Biochemist: A tryptophan sits in a loop at the heart of this site, on a cyclic nucleotide-binding domain-containing protein from Nocardioidaceae.

The target sequence is: MRRDRFAPDPETIARLKELSGLNDNDVQKVAELGRLVHLPDSWSLILETTPADAAYYILEGEVSVRRGGEEVATLGPGTFIGEAAIMNHSIRSAAVVTKTEVTALNFTPESGRELVAAVPSIGEAIAEADAERTADNAGE

The 66-residue minibinder starts as: QPFSEDEREAMRKNLERYKKELEAEKGVEDVSWEEVFDYMIRKLYGYIFSENRLELMREVAEELAQ

Here is the predicted structure of the unmutated complex.
């Protein structure tokens, strides 16, 4: 590892591997590119109708996806949220608010692009999730 | 783009939460919202604050200050 003081936490590595099914090398890359965050309940991760500027991979906890004040989905461990910041740089028309305390890996547009370049299977998973959510919003 | 009431309510809850936390840490009763903002940014430093989140924080703090 090239970082001097930032080695990924073994617990984070283990949990990420459990949730993602990635091999050890790829799990290490994901954990190194992400930043571990601990967020309280009722925290707004993604603001509705704002430019996408962050993405998260949920390790623990639940989030509420909301449009126009209505909960349209609940997402839990093993899911990406805010993937538009990584893939399309497009605005999403949904807010995301934590329902519980949440532990997640946080990515900027820059670190997210590095992630997709380093671990293409993650990019495929992100694109699949984005397509599913876009199709659901378009009225199936 | 106006922020939704859900977003305002969530931010209000969090601003009040961190205000109380900071007051307890400093042993004082009435820290400014500016101090609370600085505290939140430092407390959640592994979390990237966007311009839109900072704007929401300011709007809600103004409501609370009345």
């Amino acid at each position: 590892m090239r970082r001097d003081r930032f080695a990924p936490d073994p617990e984070t590595i283990a949990r990420l591997k459990e949730l993602s099914g990635l091999n050890d090398n790829d799990v290490q890359k994901v954990a190194e590119l992400g930043r571990l965050v601990h967020l309280p309940d009722s925290w707004s991760l993604i603001l509705e109708t704002t430019p996408a500027d962050a993405a998260y991979y949920i390790l623990e906890g639940e989030v509420s996806v909301r449009r126009g004040g209505e909960e349209v989905a609940t997402l839990g461990p093993g899911t990406f949220i805010g993937e538009a910041a990584i893939m399309n740089h497009s605005i999403r028309s949904a807010a995301v608010v934590t329902k519980t305390e949440v532990t997640a890996l946080n990515f900027t547009p820059e670190s997210g692009r590095e992630l997709v370049a380093a671990v293409p299977s993650i990019g495929e998973a992100i694109a699949e999730a984005d397509a599913e959510r876009t199709a659901d919003n378009a009225g199936e | 783009q106006p922020f939704s009431e859900d977003e305002r309510e969530a931010m209000r809850k969090n601003l009040e939460r961190y205000k109380k936390e900071l007051e307890a840490e400093k042993g004082v009763e009435d820290v400014s919202w500016e101090e609370v903002f600085d505290y939140m940014i430092r407390k959640l430093y592994g979390y990237i604050f966007s311009e839109n989140r900072l704007e929401l924080m300011r709007e809600v703090a103004e409501e609370l200050a009345q």

What surrounds that tryptophan?

Structural biologist: The target's W43 is approached by the binder's N14, M40, L44, Y47, F49 and R53. All structures and binding changes here come from a model's assessment of each interface, not from measurement. Each design is compared with the template, the best design so far.

Biochemist: The binder's R17, in helix 1, forms a salt bridge with the target's D41 and hydrogen-bonds to its backbone. What does R17W do?

Structural biologist: It is predicted to weaken binding. The model cannot place the binder reliably, perhaps because tryptophan lacks the positive charge that pairs with aspartate.

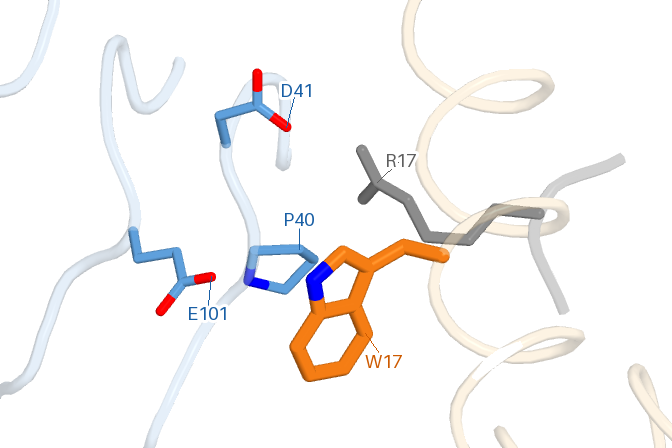
R17W near the target's P40, D41 and E101, with the old side chain gray, the new one orange and target residues blue. Throughout, dashed lines are the polar contacts of just the one model drawn; a bond that most other predictions lack is treated as absent in the text.

Biochemist: D6F replaces a helix 1 aspartate that pairs with the target's R66. How does it fare?

Structural biologist: This design is more likely to bind, by the model, and becomes the template. The ring rests against the target's R66 and V97, and the binder's R53 gains contact with target L47. Covering valine and arginine's long carbon chain probably outweighs an exposed salt bridge.

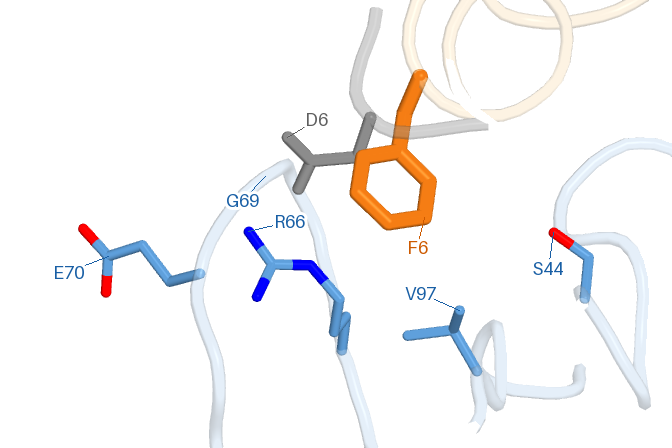
D6F with the target's S44, R66 and V97.

Biochemist: What about F3R? The binder's F3, in the opening loop, only grazes the target's L47, T49 and T50.

Structural biologist: Predicted binding weakens. Arginine finds no lasting partner, so even light nonpolar contact may be useful here.

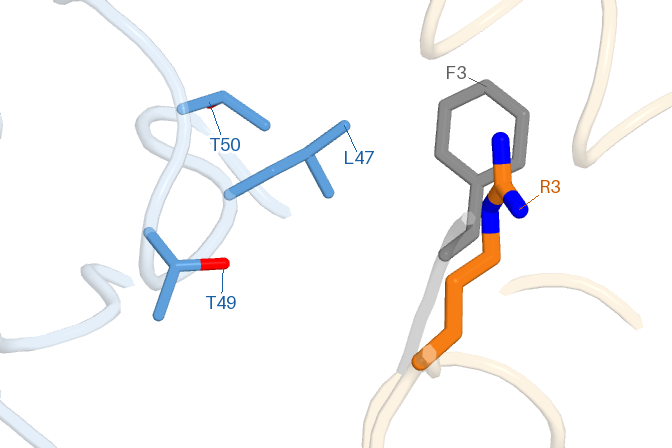
F3R beside the target's L47, T49 and T50.

Biochemist: In helix 1, E7 lies against the target's L47 and hydrogen-bonds to T49 and the E48 backbone. And with E7V?

Structural biologist: The model makes binding less likely. Valine just brushes the target's S44, L47 and A95. New contacts from the binder's F3, A10 and R53 apparently cannot replace glutamate's reach and hydrogen bonds.

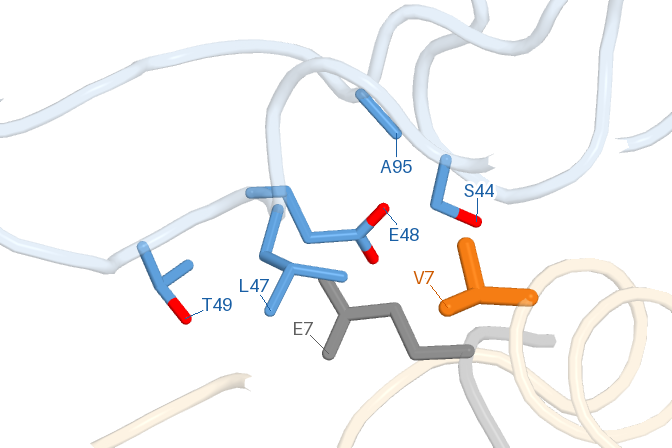
E7V among the target's L47, E48, T49 and A95.

Biochemist: R17L comes paired with Y47F. The arginine holds the target's D41, while the loop tyrosine sits against its L39, W43 and Y56. What happens?

Structural biologist: Together they are predicted to weaken binding. Phenylalanine keeps those neighbors, but leucine merely skims the target's P40. I suspect the lost salt bridge, though this design cannot separate the edits.

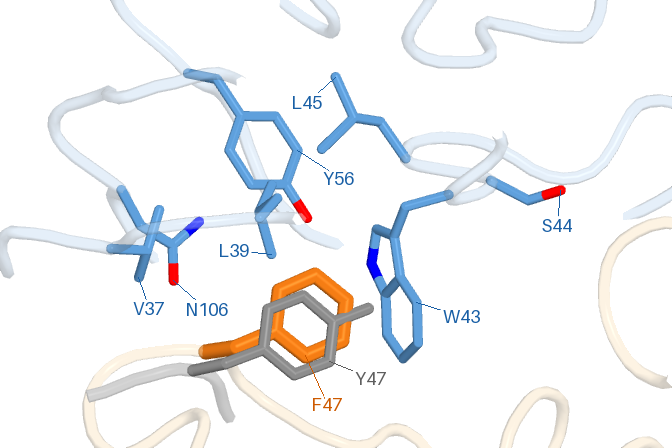
Y47F with the target's L39, W43 and Y56.

Biochemist: What of N14D with Y47H? N14, in helix 1, touches the target's W43 and hydrogen-bonds to the S42 backbone, and Y47 sits as before.

Structural biologist: This design is far less likely to bind, by the model, and has no dependable placement. Aspartate loses the amide's hydrogen-bond donor, and histidine is smaller and more polar than tyrosine. Either could be responsible.

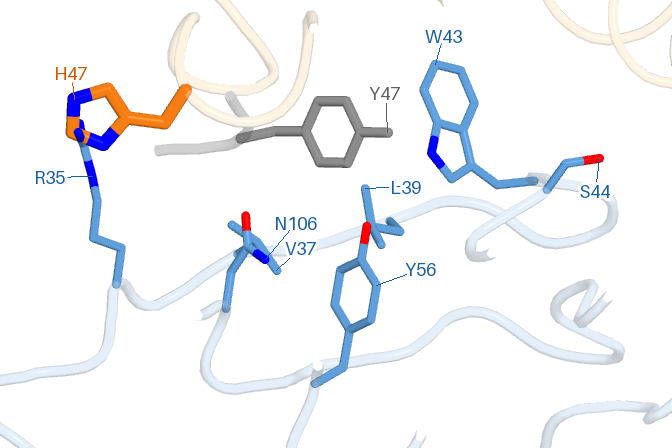
Y47H laid onto the earlier design's pose, near the target's L39, W43 and Y56.

Biochemist: F6P swaps the binder's ring on the target's R66 and V97 for proline. The result?

Structural biologist: Binding is expected to weaken. Proline makes no stable target contact, so that patch presumably goes uncovered.

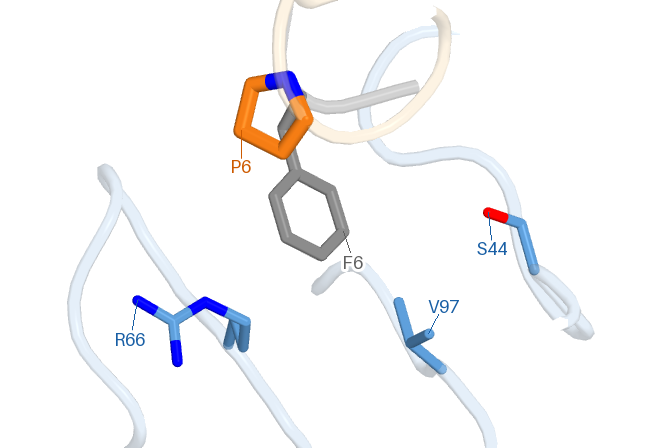
F6P near the target's S44, R66 and V97.

Biochemist: And Y47F alone, in the ring that meets the target's L39, W43 and Y56?

Structural biologist: It is predicted to strengthen binding and joins the template. The ring keeps those partners, while the binder's R53 trades contact with target L47 for a hydrogen bond to the L45 backbone. Shedding the hydroxyl may suit these largely nonpolar surroundings. It also points to R17L as the liability in the earlier pair.

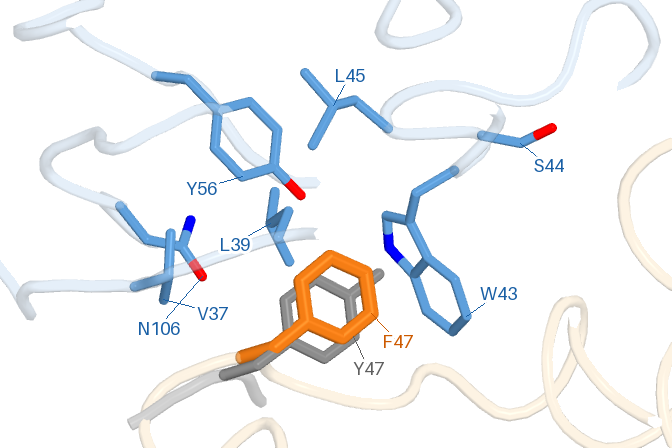
Y47F alone, with the target's L39, W43 and Y56.

Biochemist: Y18F and F49L alter a helix 1 tyrosine on the target's P40 and a loop phenylalanine on its W43. How do they do?

Structural biologist: By the model, the pair is less likely to bind. Both keep their partners, but the binder's K13 and L44 lose packing against target S42 and L39, while A10 and R53 gain contacts. Those mixed shifts don't single out a cause.

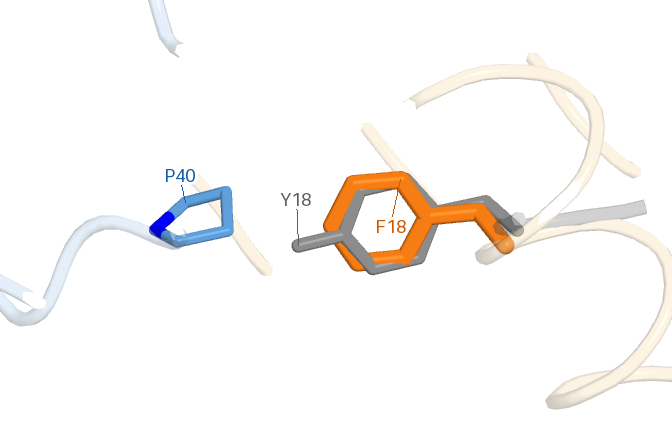
Y18F beside the target's P40.

Biochemist: The binder's M40, in helix 2, leans on the target's W43, and F47 on its L39, W43 and Y56. What about M40E with F47V?

Structural biologist: Predicted binding weakens sharply, and no trustworthy arrangement emerges. Adding charge beside the tryptophan while shrinking a ring plausibly spoils the nonpolar cluster, though their separate effects are unknown.

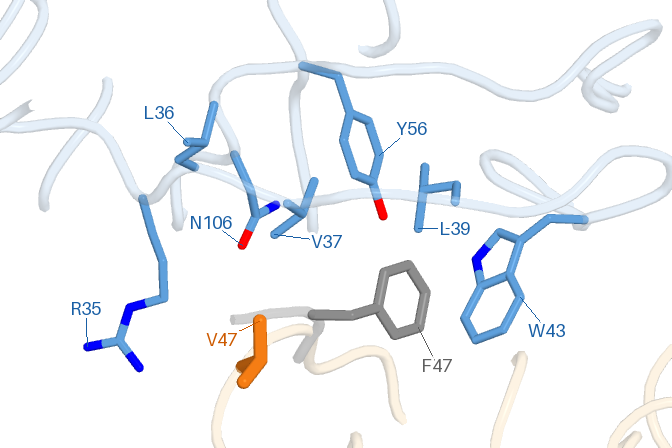
F47V near the target's L39, W43 and Y56.

Biochemist: N52D changes a helix 3 residue touching the target's T50. What follows?

Structural biologist: Predicted binding is essentially unchanged, so the template keeps asparagine. The similarly shaped aspartate still touches T50, suggesting this spot tolerates the charge.

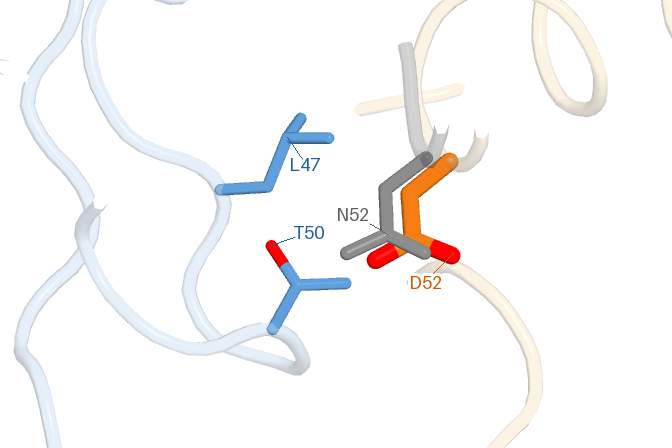
N52D with the target's L47 and T50.

Biochemist: F6W enlarges the binder's ring on the target's R66 and V97. What does the model say?

Structural biologist: Binding becomes less likely. Tryptophan keeps both partners and reaches target A95, but the binder's F3 loses its packing on target L47. The extra bulk may disturb the neighboring fit.

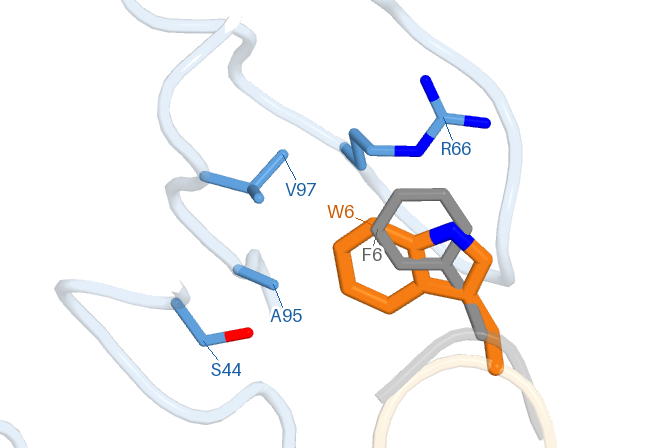
F6W against the target's R66, A95 and V97.

Biochemist: Consider P2K with A10L. The loop proline scarcely reaches the target's T49, and the helix 1 alanine only grazes its S42 and S44.

Structural biologist: The pair is predicted to strengthen binding, and both edits enter the template. K2 hydrogen-bonds through its backbone to target T49, and L10 nestles against target S42 and V97, although the binder's Y18 leaves P40. Replacing proline frees a backbone NH and leucine may fill a gap, but neither can claim the gain alone.

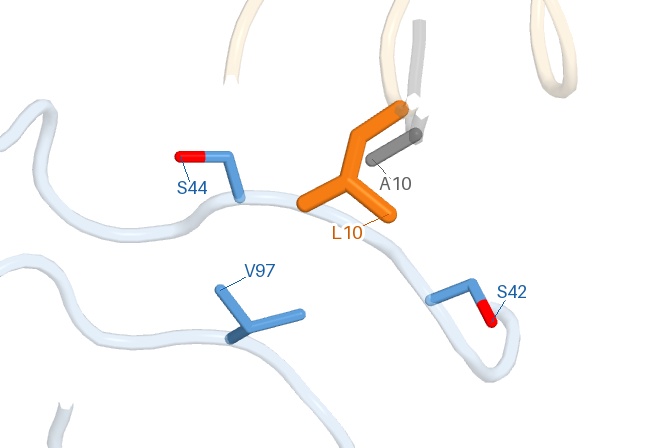
A10L with the target's S42, S44 and V97.

Biochemist: Y45G removes a loop side chain that lies against the target's own F6. What comes of that?

Structural biologist: The design is more likely to bind, by the model, and becomes the template. Glycine makes no persistent contact, but the binder's F47 moves from the target's L39, W43 and Y56 to R35. The binder's E7 gains a hydrogen bond to target S44, and Y18 returns to P40. Glycine's flexibility may let the loop settle differently.

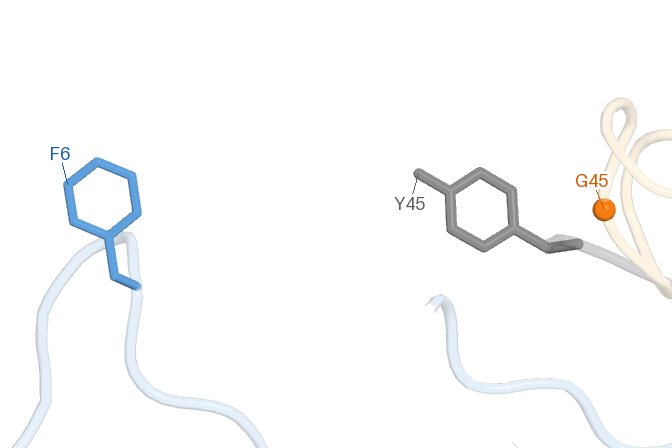
Y45G near the target's F6.

Biochemist: R17E reverses the charge of the binder residue that now touches the target's P40 as well as pairing with D41. The outcome?

Structural biologist: The prediction is weaker binding. Glutamate holds no stable contact and is probably repelled by D41. Like tryptophan and leucine, it cannot supply the salt bridge.

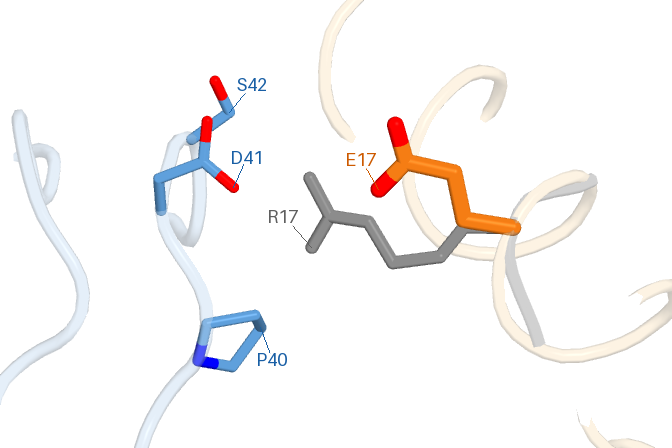
R17E near the target's P40, D41 and S42.

Biochemist: And Q1S, at the binder's tip, where glutamine has no regular target partner?

Structural biologist: The model sees about the same likelihood of binding, and the template stays. Serine finds no partner either, so this position seems peripheral.

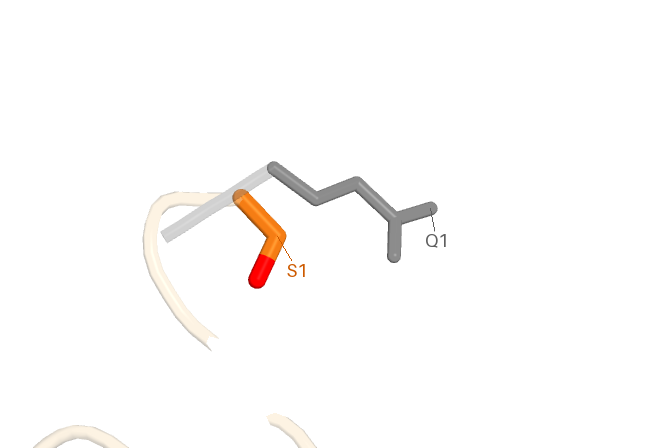
Q1S, with no target residue close enough to draw.

Biochemist: Which design is best overall?

Structural biologist: The one carrying P2K, D6F, A10L, Y45G and Y47F. It is far more likely to bind than the start, by the model, with a confidently predicted interface.

Its sequence is: QKFSEFERELMRKNLERYKKELEAEKGVEDVSWEEVFDYMIRKLGGFIFSENRLELMREVAEELAQ

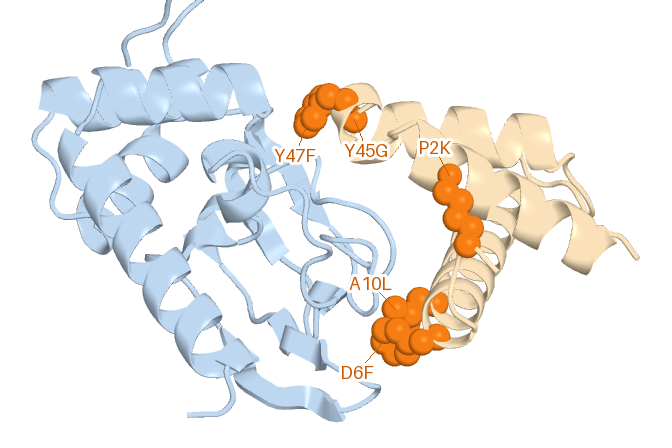
The final complex, with the target pale blue, the binder pale orange and side chains that differ from the start as orange spheres.

Biochemist: So what does this target want?

Structural biologist: The predictions favor largely nonpolar cover for the target's W43, supplied by the binder's M40, L44, I48 and F49, with N14 and R53 alongside, hydrogen-bonding to the target loop's backbone. They favor positive charge facing target D41, from R17 and K13, and a long polar E7 reaching target S44 and E48.

Near the target's V97, they prefer phenylalanine at binder position 6, with leucine at 10 favored in company with K2. The binder's loop does best with glycine at 45 and phenylalanine at 47, which ends up against the target's R35, V37 and N106.

They argue against replacing R17, shortening E7 to valine, putting arginine at 3, or using proline or tryptophan at 6. The steepest predicted losses come from pairs of edits that bring acidic residues beside the target's W43 while shrinking the ring at binder position 47.